User: What is the target?

Reply: It is the POTRA domain of the cell division protein FtsQ from Koribacter versatilis. The site is an exposed strand with nearby helical surface. All structures and outcomes here are computed, with no binding measurements behind them.

User: The target sequence is: ESSDSIEVGGNEHMSRGEITRVFGGDISRNIFAVPLDERKKQVEELPWVESATVMRILPDRIRVQVTER

The starting 92-residue minibinder is: GALVPLRGAEAALRDAVRRAARLAGRPDVEVRLRVYLYAEDDDEISDAEFMRRAVALYRKLRRWVDRTGANIIPEAYLNQDGKVDPALRARQ

Co-folded model of the target and the binder:
């Protein structure tokens, strides 16, 4: 029901909020309905992100792992 | 977090549940059991089939955890294409 369902790692200098904002429209959605490929690309478009991995965590969460520039 | 291939996963998951139950010991001790499920490179399964099999395994994992009566919280991490994230493999 909130951004708590988004687990974020690898953000040493970026705020958690910069990353979780990418998933703002996904809050409360079925995790299988979230387009992970698209979200990965959106996270990778952030200026300080070199790469990102987005995974599902059964039963109801998402993990975003970033590598910063 | 244990990296577990879908092929042959049941034995590994049952072993993991037994280990977690020993660690839990008492109802007030919570153990998080984190597993990363993946399809091996020589499995020619679709992303949808991977997801279906992963969900079925997770349901079995939940039932095995419930049977222990221990305070275990099972979580399964899945890449969308079922492949191992190289970063995760390097950390193992």
């Amino acid at each position: 029901e909130s951004s708590d369902s988004i687990e974020v790692g690898g953000n040493e200098h970026m705020s958690r909020g910069e990353i979780t904002r990418v998933f703002g429209g996904d809050i409360s959605r079925n995790i299988f309905a979230v387009p992970l490929d698209e979200r990965k690309k959106q996270v990778e478009e952030l200026p300080w992100v070199e790469s990102a991995t987005v995974m599902r965590i059964l039963p109801d969460r998402i993990r975003v792992q970033v590598t910063e520039r | 977090g244990a990296l577990v291939p879908l092929r042959g996963a049941e034995a590994a998951l049952r072993d993991a549940v037994r280990r977690a139950a020993r660690l839990a010991g008492r109802p007030d001790v919570e153990v998080r059991l984190r597993v990363y499920l993946y399809a091996e490179d020589d499995d020619e399964i679709s992303d949808a089939e991977f997801m279906r099999r992963a969900v079925a395994l997770y349901r079995k994992l939940r039932r095995w955890v419930d049977r222990t009566g221990a305070n275990i919280i099972p979580e399964a991490y899945l890449n969308q294409d079922g492949k191992v994230d190289p970063a995760l493999r390097a950390r193992q």

How do they meet?

Reply: Ala76 and Leu78, in the binder's third strand, form backbone hydrogen bonds with target Leu58 and Arg56. The binder's second helix covers target Phe32, Leu58 and Pro59. Each substitution changes a binder residue, and the partners named are the target's. The template is the best design so far, initially this one.

User: Take W64Y+Y77M. Helical Trp64 has no steady contact, while strand residue Tyr77 hydrogen-bonds to Glu7 and packs against Met55, Ile57 and Arg63. Is this a gain or a loss for binding?

Reply: A predicted gain, so this becomes the template. Tyr64 makes no steady contact either. Met77 keeps the packing without the hydrogen bond, and binder Arg34 now forms a salt bridge with Glu7, despite nearing target Arg61 and Arg63. Methionine may leave room for that pairing, though neither substitution is isolated.

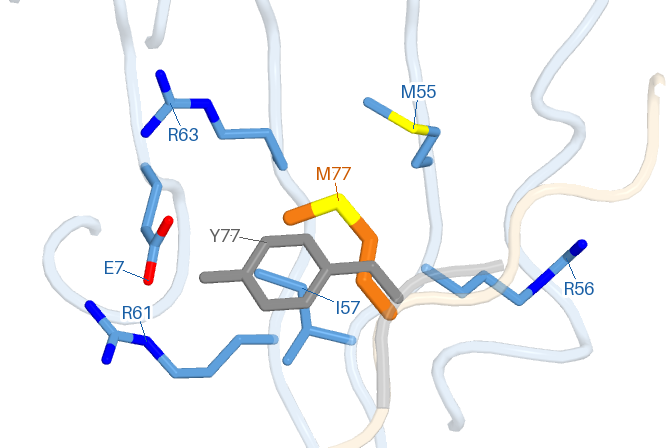
Y77M near Glu7, Met55, Ile57 and Arg63, with the old side chain gray, the new orange and target residues blue. The close-ups each come from a single predicted structure, whose polar contacts are dashed; the description keeps to bonds found in a majority of the models.

User: In the second strand, Arg34 pairs with Glu7 and touches Ile57. Helical Val55 touches Phe32, and Ala76 lies against Leu58. How is binding affected by R34P+V55R+A76V?

Reply: Negatively, by prediction. Arg55 and Val76 keep their partners, but Pro34 loses its contacts. Proline removes the salt bridge and suits strands poorly, which may contribute.

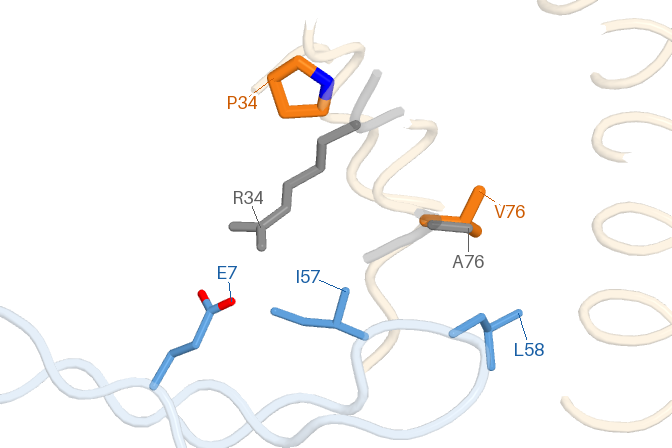
A76V and R34P with target Glu7, Ile57 and Leu58.

User: Helical Tyr58 rests on Leu58 and Pro59, and Met77 on Met55, Ile57 and Arg63. Does binding get better or worse with Y58W+M77L?

Reply: Worse, the prediction says. Trp58 finds no new partner and Leu77 loses Arg63. Leucine's shorter reach or tryptophan's bulk could be responsible.

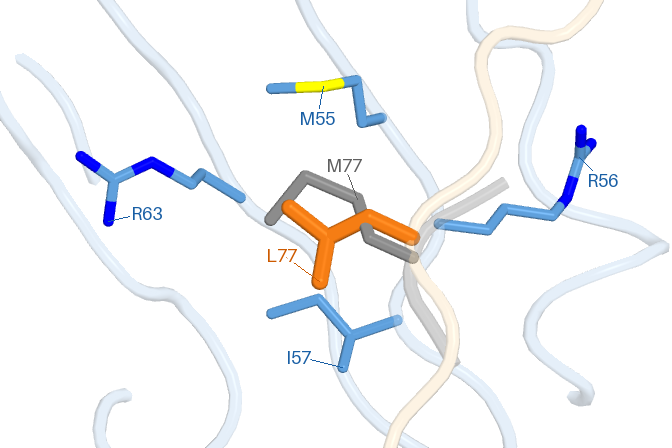
M77L with target Met55, Ile57 and Arg63.

User: Met51 and Val55 both touch Phe32 from the second helix, and Met77 lies across the target strand. Does M51W+V55I+M77I outperform the template?

Reply: No, it is predicted to underperform. Trp51 and Ile55 still touch Phe32, joined by binder Leu78, while Ile77 loses Arg63. Extra bulk around Phe32 apparently does not compensate, and may itself crowd the site.

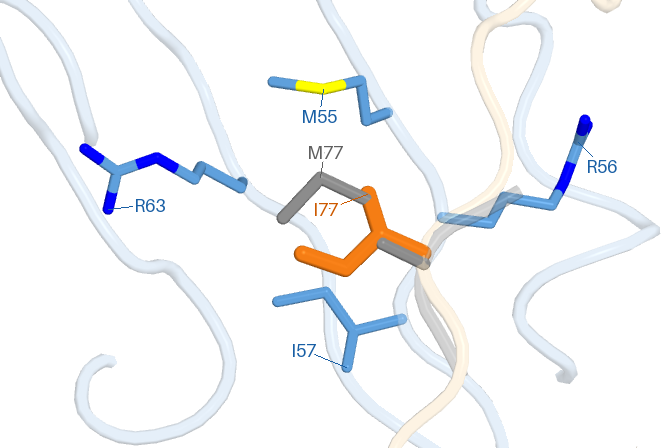
M77I with target Met55, Ile57 and Arg63.

User: Consider V55L+L78K+L88Y. Val55 touches Phe32, Leu78 packs against Arg56 and Leu58, and Leu88, in the third helix, meets Met55. Does it raise, lower or preserve binding?

Reply: It lowers predicted binding sharply, and no reliable complex emerges. Lys78 is a plausible cause, since it would put a positive charge beside Arg56 and hydrophobic Leu58.

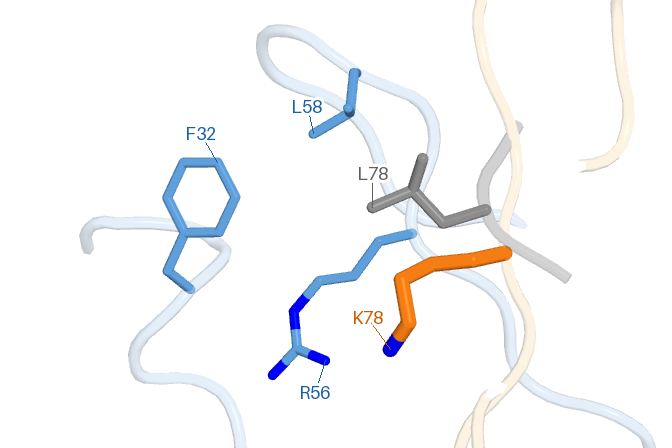
L78K with target Phe32, Arg56 and Leu58.

User: Loop residue Asp43 has no steady contact, Val55 touches Phe32, and loop residue Gln80 hydrogen-bonds to Arg56 in the template. Is D43E+V55A+Q80W a gain or a loss?

Reply: A computed gain, making it the new template. Glu43 stays off the interface and Ala55 still meets Phe32. Trp80 packs against Leu36, Asp37 and Lys40 and makes a backbone hydrogen bond with Val54. Its broad ring plausibly covers this helical patch and extends the strand pairing, although the other substitutions may contribute.

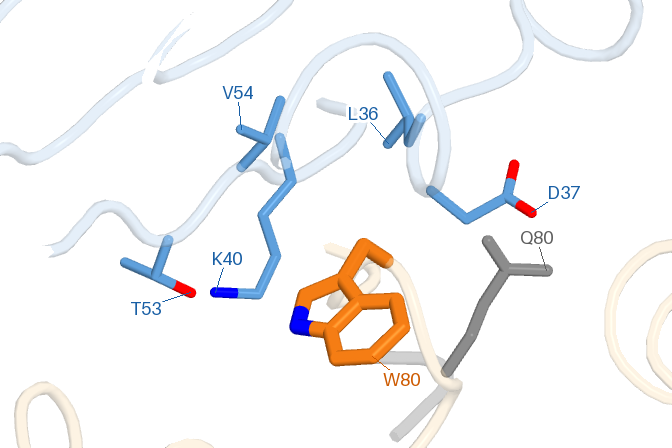
Q80W with target Leu36, Asp37, Lys40, Thr53 and Val54, the old binder overlaid on the new pose.

User: Met77 touches Met55, Ile57 and Arg63, loop residue Asp85 hydrogen-bonds to Thr53, and helical Arg91 has no steady partner. What does M77F+D85N+R91E do to binding?

Reply: The predicted effect is negative. Phe77 keeps all three partners, Asn85 loses Thr53, and Glu91 gains nothing. Neutral asparagine may accept the threonine's hydrogen bond less well than aspartate.

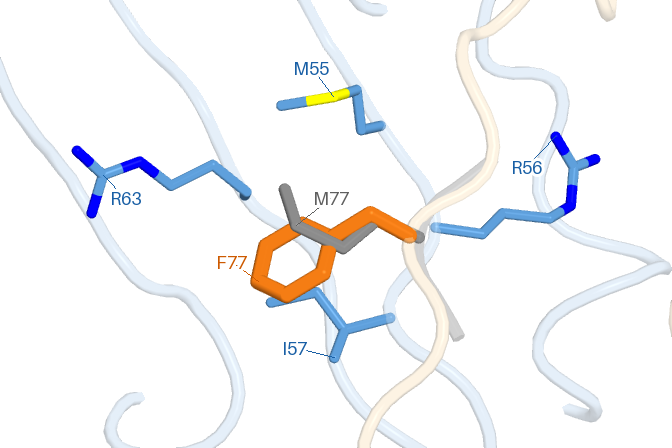
M77F with target Met55, Ile57 and Arg63.

User: Met51 touches Phe32, Leu78 bonds to the Arg56 backbone, and Trp80 covers the helical patch. Is binding better or worse with M51V+L78W+W80M?

Reply: It is expected to be worse. Val51 keeps Phe32, Trp78 reaches it too, and Met80 still covers the patch. However, the backbone bonds to Arg56 and Val54 both disappear, suggesting that the strand pairing loosens.

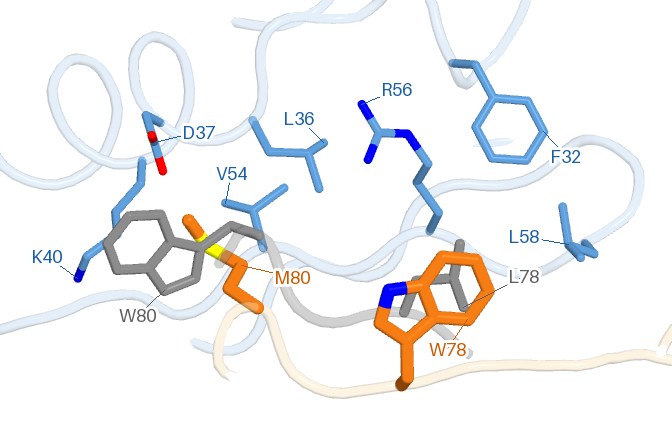
W80M and L78W with target Phe32, Leu36, Lys40, Val54 and Arg56.

User: Strand residue Glu75 packs against Ile57 and forms a salt bridge with Arg61, while loop residue Lys83 has no steady contact. Does E75Q+K83R beat the template?

Reply: Yes, it is predicted to, and it becomes the template. Gln75 keeps Ile57 but gives up the salt bridge, and Arg83 gains no partner. The contacts do not explain the improvement, but that bridge appears dispensable.

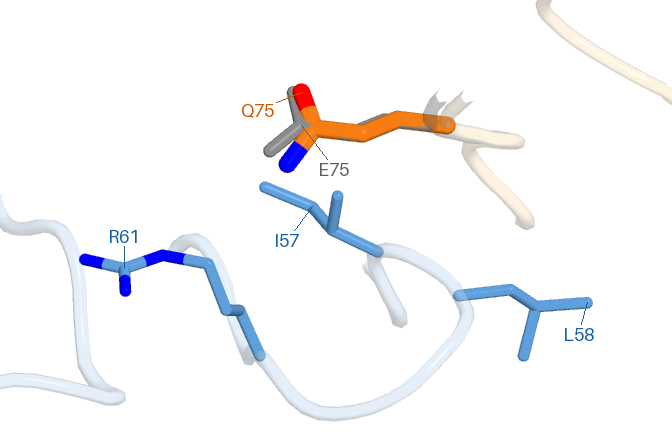
E75Q with target Ile57, Leu58 and Arg61.

User: Consider R34S+M51Q+A76Y. Arg34 pairs with Glu7, Met51 touches Phe32, and Ala76 bonds to and packs against Leu58. Does binding rise, fall or hold?

Reply: Predicted binding falls steeply, with no trustworthy placement of the binder. Serine cannot form the salt bridge, glutamine puts a polar group by Phe32, and tyrosine may be too large where the strands meet. Any could matter.

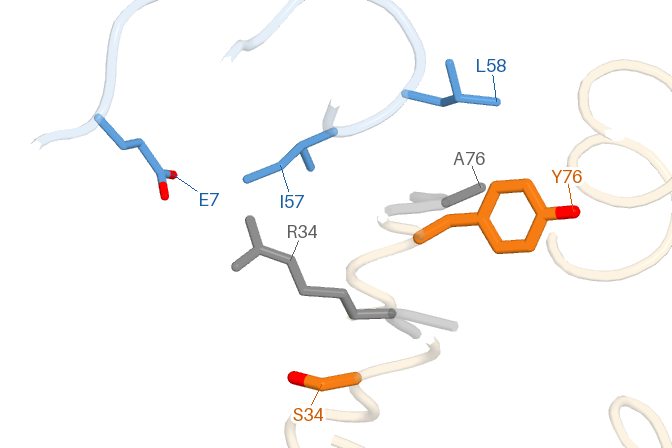
A76Y and R34S with target Glu7, Ile57 and Leu58.

User: Strand residue Pro74 only grazes Leu58, while Leu78 now touches Phe32, Arg56 and Leu58. Is P74A+L78V a gain or a loss?

Reply: A large predicted loss. Ala74 has no steady contact. Val78 keeps the backbone bond and packing with Arg56 but misses Phe32 and Leu58, so it is probably too short. Losing proline's rigidity may also count.

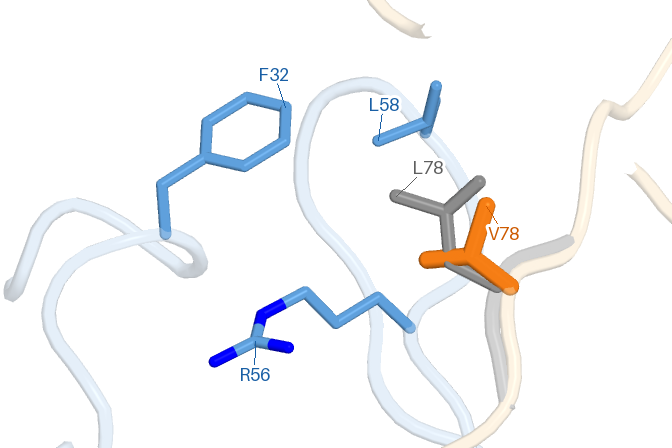
L78V with target Phe32, Arg56 and Leu58.

User: Strand residue Asn79 and loop residue Asp85 both hydrogen-bond to Thr53. How does N79G+D85E affect binding?

Reply: Very negatively, as modelled. Gly79 just brushes Val54 and Met55, and Glu85 touches Thr53 without bonding. Both hydrogen bonds are gone, and glycine may also make the strand too flexible.

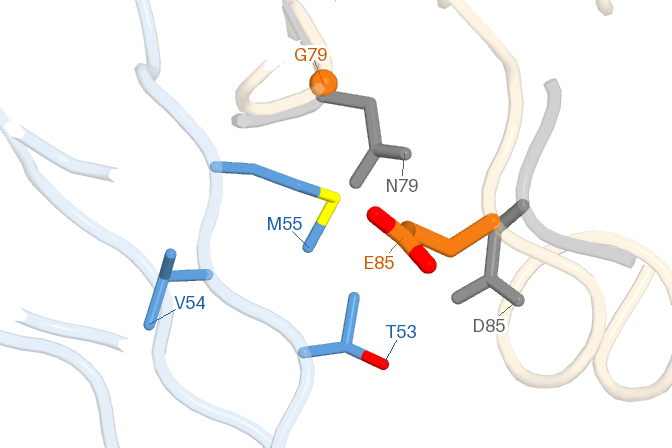
N79G and D85E with target Thr53, Val54 and Met55.

User: Met51 touches Phe32, Tyr58 covers Leu58 and Pro59, and Leu78 pairs with the Arg56 backbone. Better or worse with M51W+Y58E+L78P?

Reply: Far worse by prediction, and the pose is uncertain. Proline lacks the backbone NH used in strand pairing, and Glu58 would put a charge against a hydrophobic surface, so either could disrupt docking.

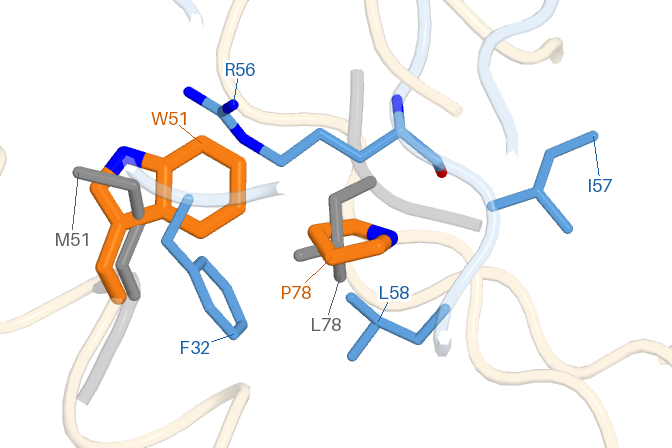
L78P and M51W with target Phe32, Arg56 and Leu58, the variant overlaid on the earlier design's pose.

User: Met77 touches Met55, Ile57 and Arg63, and Asn79 hydrogen-bonds to Thr53. Does M77L+N79D outperform the template?

Reply: No, its computed binding is much poorer. Leu77 again misses Arg63, and Asp79 has only glancing contact with Thr53, Val54 and Met55. The earlier design with M77L fell less far, hinting that a charge at binder position 79 is costly.

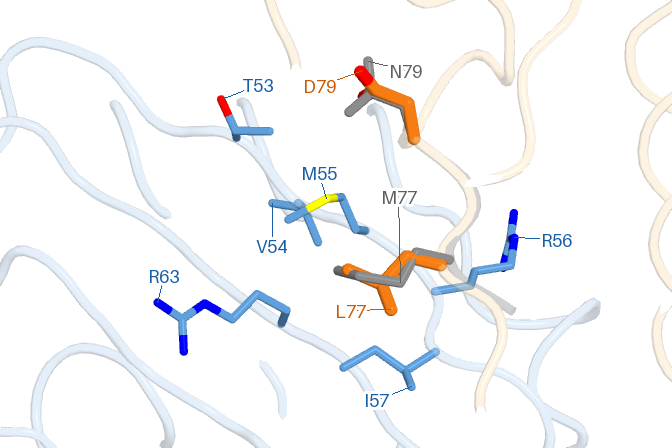
M77L and N79D with target Thr53, Met55, Ile57 and Arg63.

User: Consider R34Y+M77L+L78D. Arg34 pairs with Glu7, Met77 lies over Met55 and Ile57, and Leu78 meets Phe32, Arg56 and Leu58. Is binding raised, lowered or preserved?

Reply: Greatly lowered, the prediction indicates, with no dependable binding arrangement. Tyrosine cannot replace the salt bridge, and Asp78 would probably bury a charge among hydrophobic side chains, even with Arg56 nearby.

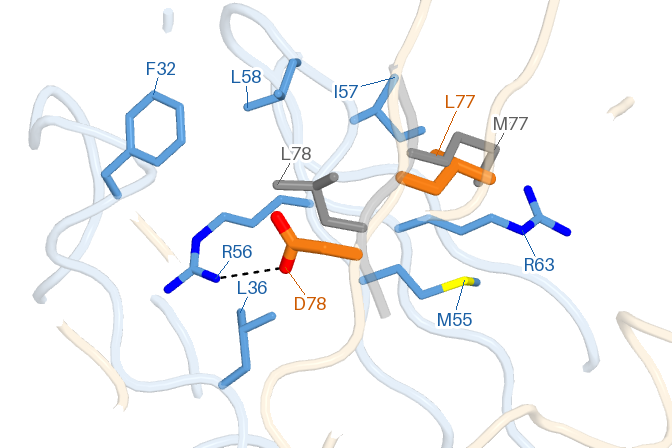
L78D and M77L with target Phe32, Met55, Ile57 and Leu58.

User: Leu23 in the first helix and loop residues Glu30 and Gly82 have no steady target contacts. Is L23R+E30R+G82R a gain or a loss?

Reply: A predicted gain, and it takes over as template. None of the arginines makes a steady contact. Binder Asn79 now packs against Met55, and binder Leu78 leaves Phe32. These small shifts offer no clear explanation, though overall charge or the binder's own fold might be involved.

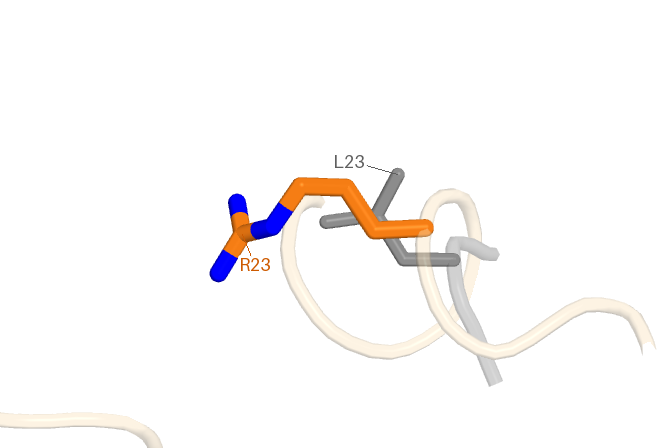
L23R, with no target residue near enough to draw.

User: Gln75 touches Ile57, and Met77 now touches just Met55 and Ile57. How is binding affected by Q75E+M77E?

Reply: The prediction is strongly negative. Glu75 and Glu77 form salt bridges with Arg61 and Arg63 respectively, but Glu75 also approaches target Glu7, and binder Tyr36 loses Met55. Repulsion, plus a charge over hydrophobic Met55 and Ile57, probably outweighs the bridges.

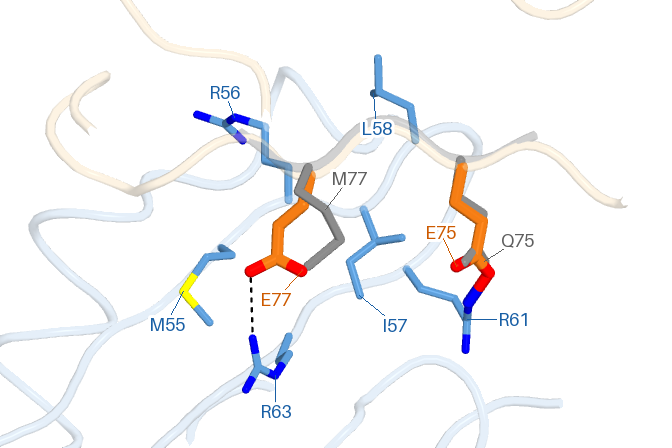
M77E and Q75E with target Met55, Ile57, Arg61 and Arg63.

User: Asn79 rests on Met55, while Trp80 covers Leu36, Asp37 and Lys40 and bonds to the Val54 backbone. Does binding get better or worse with N79I+W80I?

Reply: Worse, according to the prediction. Ile79 hardly reaches Met55 and Ile80 has no steady contact. Isoleucine is hydrophobic but seems unable to span the patch as tryptophan does.

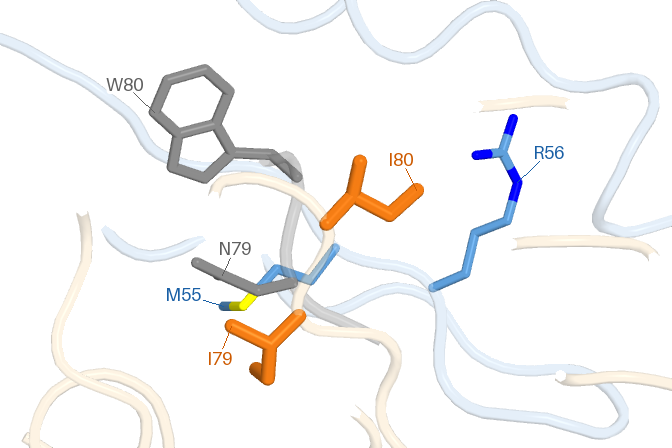
W80I and N79I with target Met55 and Arg56, the old binder overlaid on the new pose.

User: Arg34 pairs with Glu7, and Leu78 packs against Arg56 and Leu58. Does R34K+L78K outperform the template?

Reply: No, it is predicted to fall far short, without a credible pose. Lys34 retains the positive charge, so Lys78 is the likelier cause, consistent with the earlier design containing it.

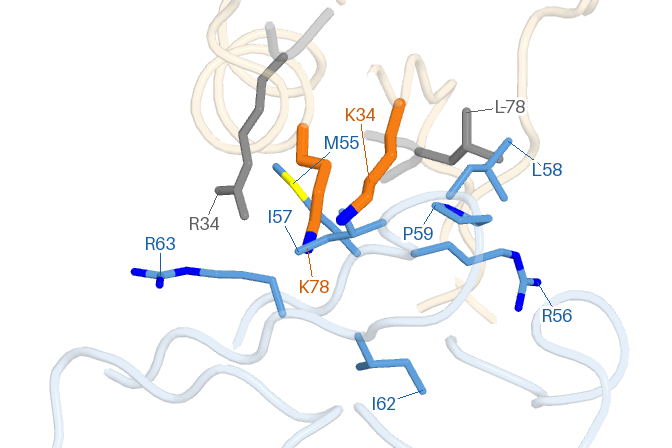
L78K and R34K with target Arg56, Ile57 and Leu58, the variant overlaid on the earlier design's pose.

User: Which design is best overall?

Reply: The template carrying W64Y+Y77M, D43E+V55A+Q80W, E75Q+K83R and L23R+E30R+G82R. It is predicted to bind far better than the start, with a confidently modelled interface.

Its sequence is: GALVPLRGAEAALRDAVRRAARRAGRPDVRVRLRVYLYAEDDEEISDAEFMRRAAALYRKLRRYVDRTGANIIPQAMLNWDRRVDPALRARQ

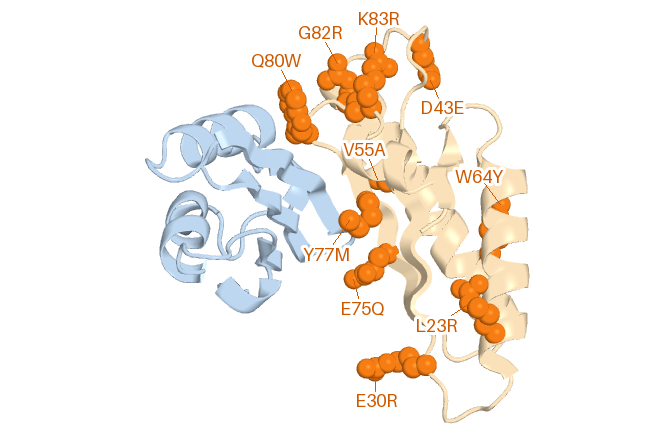
The final complex, target pale blue and binder pale orange, with side chains that differ from the start as orange spheres.

User: What does this target want from a binder?

Reply: The predictions favor a strand that pairs with the target's, with binder positions 76, 78 and 80 bonding to the backbones of Leu58, Arg56 and Val54. On the binder, they favor small alanine at 76, flexible methionine at 77 over Met55 and Ile57, leucine at 78, neutral asparagine at 79 and broad tryptophan at 80 against the helical patch.

Around that strand, they favor binder Arg34 opposite Glu7, Met51 and a small Ala55 by Phe32, and aromatic Tyr36 and Tyr58 against Met55 and Leu58 respectively. Neutral Gln75 and the original Asp85 also belong to the preferred design.

They disfavor charges at binder positions 77 to 79, proline at 34 or 78, a much smaller or larger residue at 78, and trading hydrophobic packing for salt bridges with the target's arginines. Because the substitutions came in groups, each preference is an inference.